Mutating a nanobody against a CATRA-associated small protein

The target is a CATRA-Associated Small Protein domain-containing protein from Actinomadura: MERWPETSVREELLDLLNEIPRWRLPDDRWDRTEQYLRALDDALAARDIAELDAAAAGVELCCARRVTRLGEPSTVPPPEPVLERVNQLIHALEPTAPETPEDPLPEPPPVPS

The starting nanobody, numbered sequentially along its chain, is: QVQLQESGGGLVQAGGSLRLSCAASGRTSDIDTMGWFRKAPGKEREFVAAIILEIDYTYYADSVKGRFAFSRDNAKNTVYLQMNSLKPEDTAVYYCVANSDFGVRLGREDYYNYWGQGTQVTVSS

Predicted structure:
């Protein structure tokens, strides 16, 4: 069975997540970004591709307004809660996923070794 | 505190088209997601399509992809479902749905806390 989410989706998510530490957004945009990141985490746990796609689109939208211009609210780097969630998501998506750890199905009663 | 009113249902021959409308009233600024479910006789209610309004993200059930298209008119607080290439299997009562809470669970029936009364679509062979 193929790993979930599939490799191409996982790589796209990792590309997105690895850019977030470089973003500068107004505070209210960070609040919304965190909401979409939380939804991303929930979608991964639920293994729901539609929720995953919607959450990722939401994260991308938070950056869609181009960077600050004179006269706009000041921007800040990601707050700590955002960075923590980004790091958790990156960790969950990186290719160090564990080998299938279960033993073969129950072995017959033990034989003396 | 949000009311949804569907319109545009009716009888159409297979291969034809209809456009459903759903007008929202009340505290419409609170609406995060709008969508459509349908109920055919003898079947469970089925997700059809939804949109997250903030990001214009649309999601369609596999059974309607490529045939149905979601659109909206923000000035009128109205969403539309353009239904093309209709099949007898599309015969159902179509319900407009909405959710005022943040979320992305578009295909889940229990995600939506506002429901319209429904509009009948009948596709004859």
């Amino acid at each position: 069975m193929e790993r979930w989410p599939e490799t191409s989706v996982r790589e796209e998510l990792l590309d997105l997540l690895n850019e977030i530490p470089r973003w500068r957004l107004p505070d209210d945009r960070w609040d919304r970004t965190e909401q979409y990141l939380r939804a991303l985490d929930d979608a991964l746990a639920a293994r729901d591709i539609a929720e995953l796609d919607a959450a990722a689109a939401g994260v991308e939208l938070c950056c869609a307004r181009r960077v600050t211009r004179l006269g706009e609210p000041s921007t800040v780097p990601p707050p700590e809660p955002v960075l923590e969630r980004v790091n958790q998501l990156i960790h969950a998506l990186e290719p160090t996923a564990p080998e299938t750890p279960e033993d073969p199905l129950p072995e017959p009663p033990p034989v003396p070794s | 505190q949000v009311q949804l009113q569907e319109s545009g249902g009716g009888l159409v021959q297979a291969g034809g088209s209809l456009r459903l409308s759903c007008a929202a009233s009340g505290r419409t600024s609170d609406i995060d997601t709008m969508g459509w479910f349908r109920k055919a006789p003898g079947k469970e209610r089925e997700f059809v399509a939804a949109i997250i309004l903030e990001i214009d993200y649309t999601y369609y059930a596999d059974s309607v992809k490529g045939r149905f298209a979601f659109s909206r008119d923000n000035a009128k607080n109205t969403v539309y479902l353009q239904m093309n290439s209709l099949k007898p299997e599309d015969t159902a009562v179509y319900y407009c749905v909405a959710n005022s809470d943040f979320g992305v669970r578009l295909g889940r029936e229990d995600y939506y806390n506002y429901w319209g009364q429904g509009t009948q679509v009948t596709v004859s062979s």

All structures and outcomes here are computed predictions rather than measurements.

If the F102A mutant were built, would it outbind the starting design? Probably not; it is predicted to fall far short. F102, in CDR3, rests against the target's helical residues R32, Q35, Y36 and A39. Alanine cannot cover that surface, which likely explains why the mutant finds no reliable docking position.

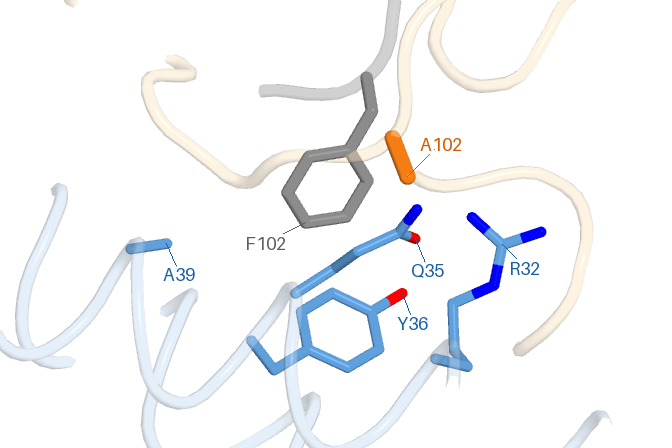
F102A beside target R32, Q35, Y36 and A39, with the old side chain gray, the new one orange and target residues blue. The close-ups each come from a single predicted structure, whose polar contacts are dashed; some don't hold up in repeat predictions, and the text doesn't count them.

Is Y57K a gain, a loss or a wash? A large predicted loss. In CDR2, Y57 lies over the target's D53, A54 and A57, whereas the lysine mutant has no settled placement. A flexible, charged chain seems a poor substitute for a flat ring over alanines, even with an aspartate nearby.

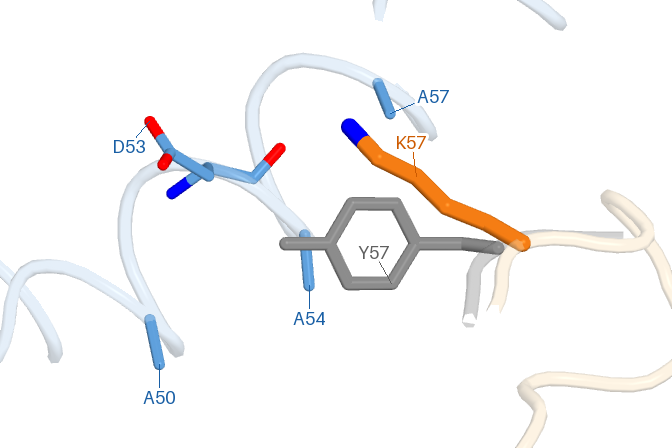
Y57K, overlaid on the earlier pose, near target A50, D53, A54 and A57.

Could you tell me whether I55N improves affinity? No, predicted affinity drops sharply. I55, also in CDR2, sits on the target's A57, G58 and L61. With asparagine the docking becomes uncertain, plausibly because this nonpolar patch offers an amide little to pair with.

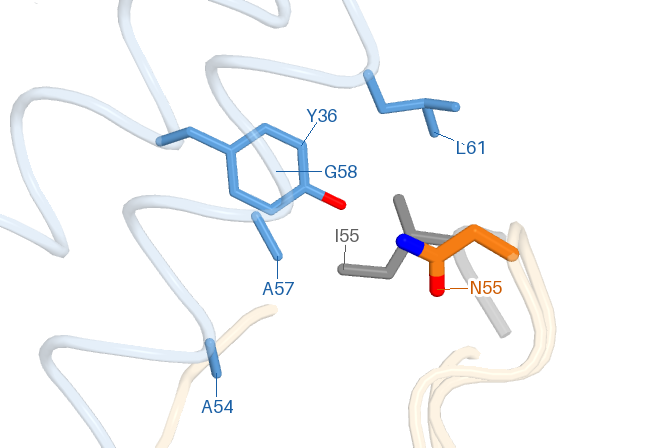
I55N, overlaid on the earlier pose, near target A57, G58 and L61.

Compared with the running best, does I52F bind better? No, modelled binding declines steeply. I52 in CDR2 only grazes the target's Y36 and A54, and the mutant cannot be placed with confidence. Light contact need not mean spare room, and the ring may crowd its neighbours.

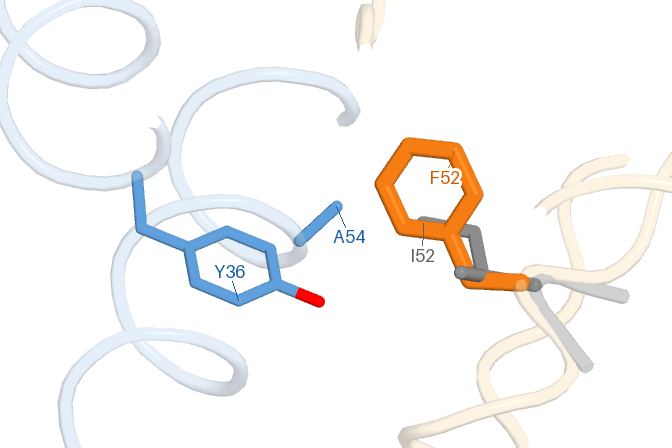
I52F near target Y36 and A54.

Do D32L, I52F and F102I together compromise binding, preserve it or improve it? They are predicted to compromise it badly, leaving no dependable complex. The binder's D32, in CDR1, only brushes target R32, while F102I removes a well-packed ring. I52F is damaging alone, so the other mutations cannot be judged here.

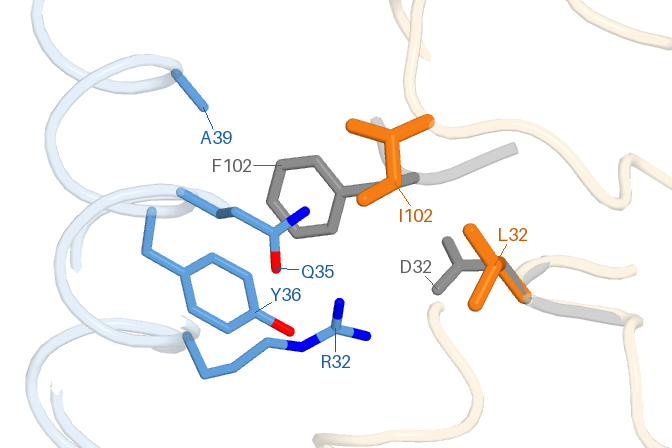
F102I and D32L, overlaid on the earlier pose, near target R32, Q35, Y36 and A39.

Would E54Q beat the running best? Probably not; it is expected to fall short. E54 in CDR2 forms a salt bridge with target R32 and a hydrogen bond to target Y36. Glutamine has nearly the same shape, yet the docking turns doubtful, suggesting that the negative charge matters.

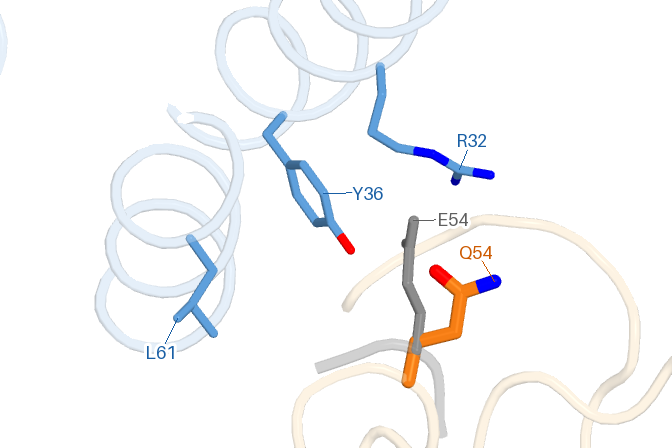
E54Q near target R32, Y36 and L61.

Gain, loss or wash for I55T? A heavy computed loss, with no clear binding arrangement. Threonine branches like isoleucine but is shorter and carries a hydroxyl, so it probably covers the target's A57, G58 and L61 less well.

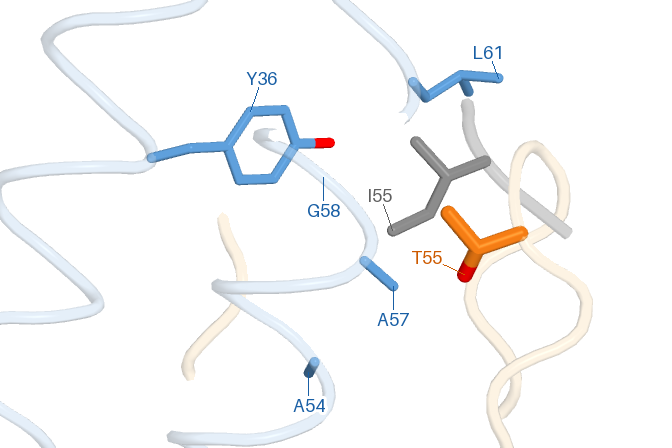
I55T near target A57, G58 and L61.

Does D32F raise affinity? Yes, predicted affinity improves, and this mutant becomes the running best. The binder's aspartate only skims target R32, while the phenylalanine lightly touches both R32 and Y36. A ring can suit arginine and tyrosine neighbours, though such faint contacts explain the gain only partly.

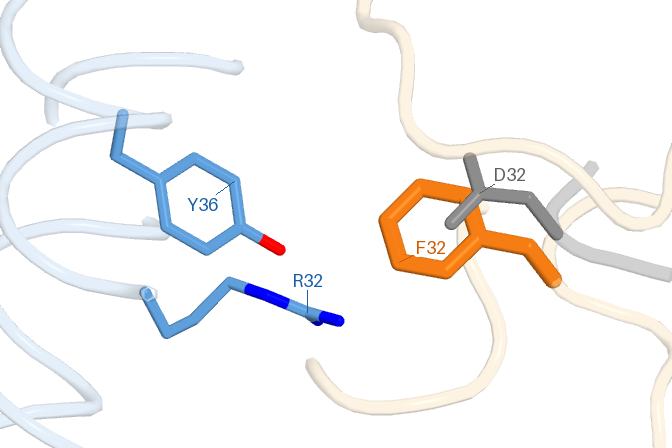
D32F near target R32 and Y36.

Against the running best, now carrying F32, has binding improved with I55W? No, it declines greatly in the prediction, and no convincing placement remains. Tryptophan is hydrophobic but probably too bulky for the spot over target A57, G58 and L61. Taken with asparagine and threonine, it suggests that both size and nonpolar character count.

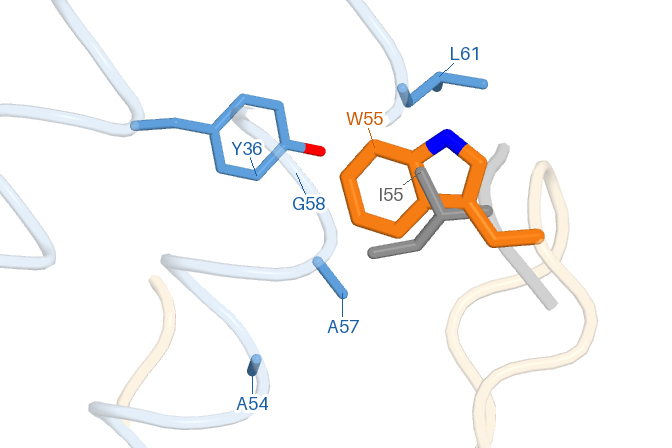
I55W, overlaid on the earlier pose, near target A57, G58 and L61.

Does Y57H compromise binding, match it or improve it? It compromises predicted binding severely. Histidine hydrogen-bonds to target D53 and still rests on A54, but loses the tyrosine's packing against target D53 and A57. The hydrogen bond apparently cannot repay the coverage lost with a smaller ring.

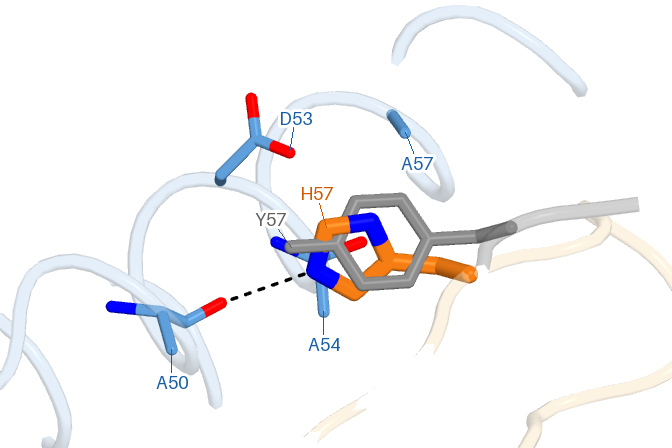
Y57H near target A50, D53, A54 and A57.

If D30S were built, would it beat the running best? Most likely, yes, according to the prediction, and it is carried forward. Neither aspartate nor serine at this CDR1 position holds a steady contact with the target, so contacts do not explain the gain. Shedding a negative charge near an acidic target might help.

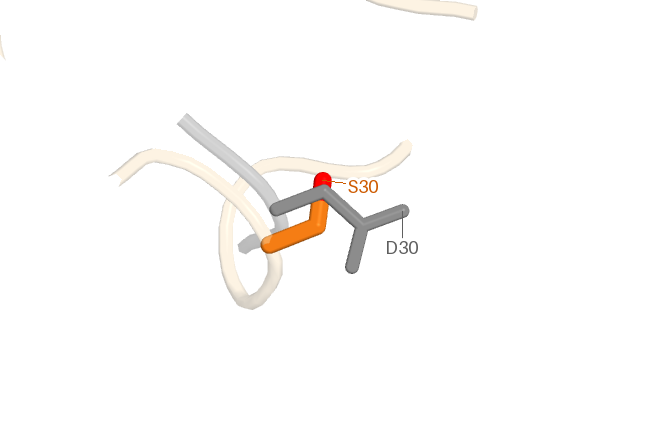
D30S, with no target residue close enough to draw.

Is F102Y a gain, a loss or a wash? A large modelled loss. One added hydroxyl turns the fit against target R32, Q35, Y36 and A39 into an uncertain docking. The site may lack room or a partner for a polar tip on the ring.

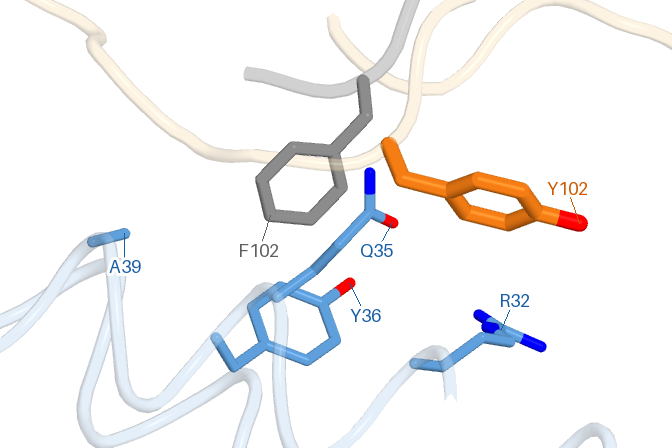
F102Y near target R32, Q35, Y36 and A39.

Could you say whether L53V, Y59M and R108K together improve affinity? Yes, computed affinity improves, and all three join the running best. In CDR2, binder position 53 has no lasting target contact before or after, and M59 rests on target A50 as Y59 did. In CDR3, K108 forms salt bridges with the target's D48 and E51, where arginine had no steady partner. That pairing is a plausible source of the gain, but this mutant does not isolate it.

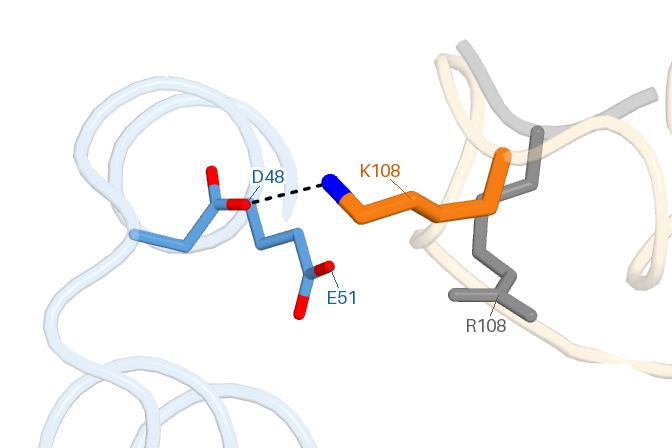
R108K near target D48 and E51.

Compared with the running best, is binding better with F32H, E54R and Y57F? No, predicted binding falls a long way, and the complex is poorly defined. The binder's F32 loses its light-touching phenyl ring, and E54R sets a positive charge beside target R32 in place of a salt bridge. Y57F removes the hydroxyl from a tyrosine that now hydrogen-bonds to target D53. Any of these could contribute.

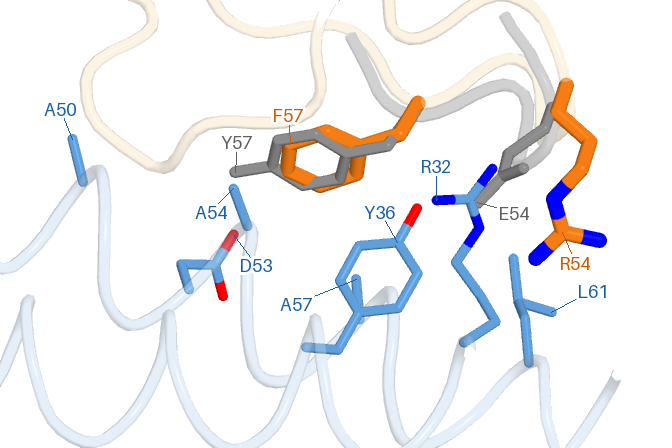
E54R and Y57F, overlaid on the earlier pose, near target R32, Y36, D53, A54 and A57.

Do I52L, F102L and R105N compromise, preserve or improve binding? They are expected to compromise it greatly, with no trustworthy docking. I52L reshapes a side chain that grazes target Y36 and A54, F102L removes the ring lying on target R32, Q35, Y36 and A39, and R105N shortens and neutralizes a CDR3 residue resting on target E51. The loss fits the sensitivity of position 102 but cannot be pinned on it.

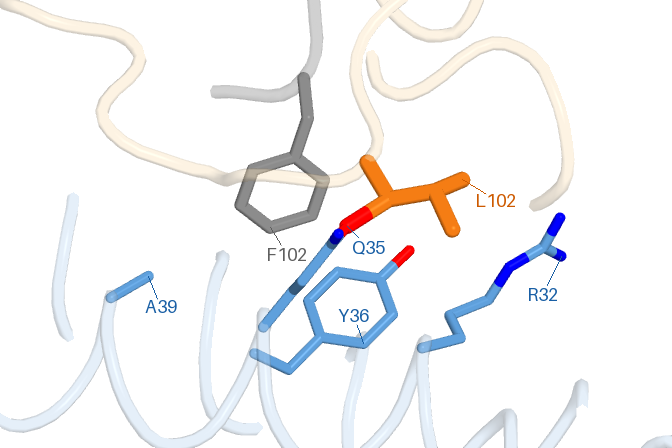
F102L near target R32, Q35, Y36 and A39.

Would F32W outdo the running best? Probably not; it is predicted to fall short. Tryptophan presses against target R32 and Y36, which phenylalanine only brushes, but the binder's E54 loses the packing it now has against Y36. The larger ring may gain its contact at the expense of a more useful one.

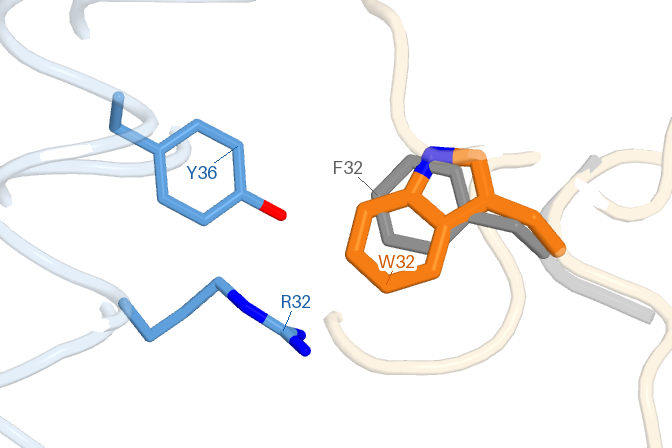
F32W near target R32 and Y36.

Gain, loss or wash for F32I, Y57D and F102Y? A steep predicted loss, with the binder's placement unresolved. F32I removes the ring beside target R32 and Y36, and Y57D trades another ring for a negative charge near target D53. Since F102Y is very costly alone, the share of the other two is unknown.

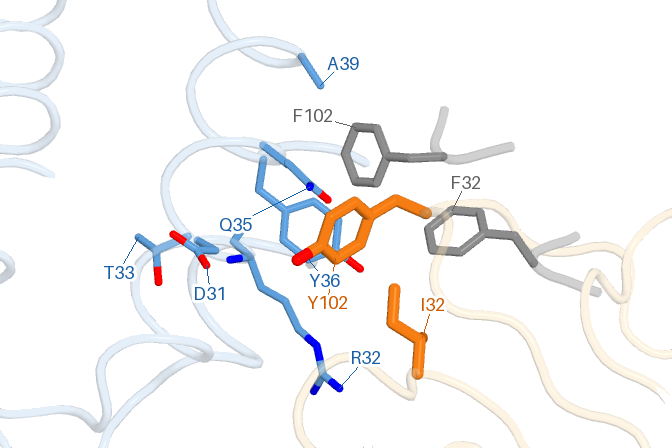
F102Y and F32I near target R32, Q35, Y36 and A39.

Does V53L improve affinity? No, modelled affinity is about steady, and the running best keeps valine. Neither side chain makes a lasting target contact. As this reverses L53V, the earlier gain from three mutations probably comes from Y59M, R108K or both.

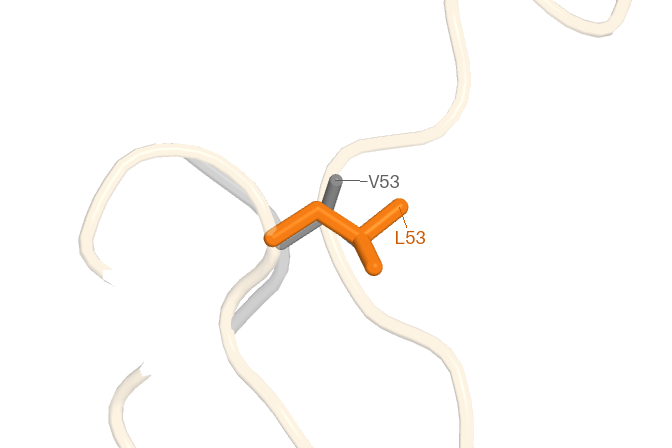
V53L, with no target residue close enough to draw.

The best design overall carries D30S, D32F, L53V, Y59M and R108K. It has a confidently modelled interface and is predicted to bind far better than the start: QVQLQESGGGLVQAGGSLRLSCAASGRTSSIFTMGWFRKAPGKEREFVAAIIVEIDYTMYADSVKGRFAFSRDNAKNTVYLQMNSLKPEDTAVYYCVANSDFGVRLGKEDYYNYWGQGTQVTVSS

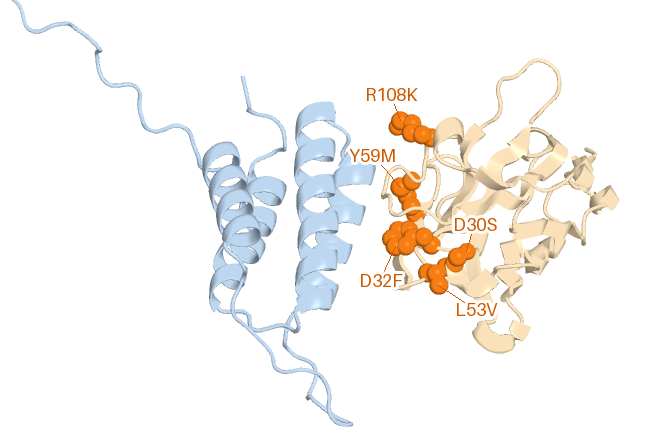
The final complex, with the target pale blue, the binder pale orange and side chains that differ from the start as orange spheres.

The predictions favor a binder that covers this target's alanine-rich helical surface with closely fitted side chains and pairs with the charges around it. CDR2 and CDR3 carry the interface. Binder position 102 favors phenylalanine against target R32, Q35, Y36 and A39. Position 55 favors a medium-sized nonpolar chain, isoleucine, on target A57 and L61, and position 57 favors tyrosine over target D53, A54 and A57. Position 54 favors a negative charge, glutamate, facing target R32 and Y36.

The binder's V104, R105, M59 and K108 complete the modelled interface, though none is tested alone. V104 nestles among target Y36, A39, E51, A54 and A55, R105 rests on E51, M59 on A50, and K108 pairs with D48 and E51. In CDR1, the predictions prefer phenylalanine at 32 and serine at 30.

On the binder, they disfavor alanine or tyrosine at 102, polar or oversized residues at 55, lysine or histidine at 57, loss of the charge at 54, and extra bulk such as phenylalanine at 52 or tryptophan at 32.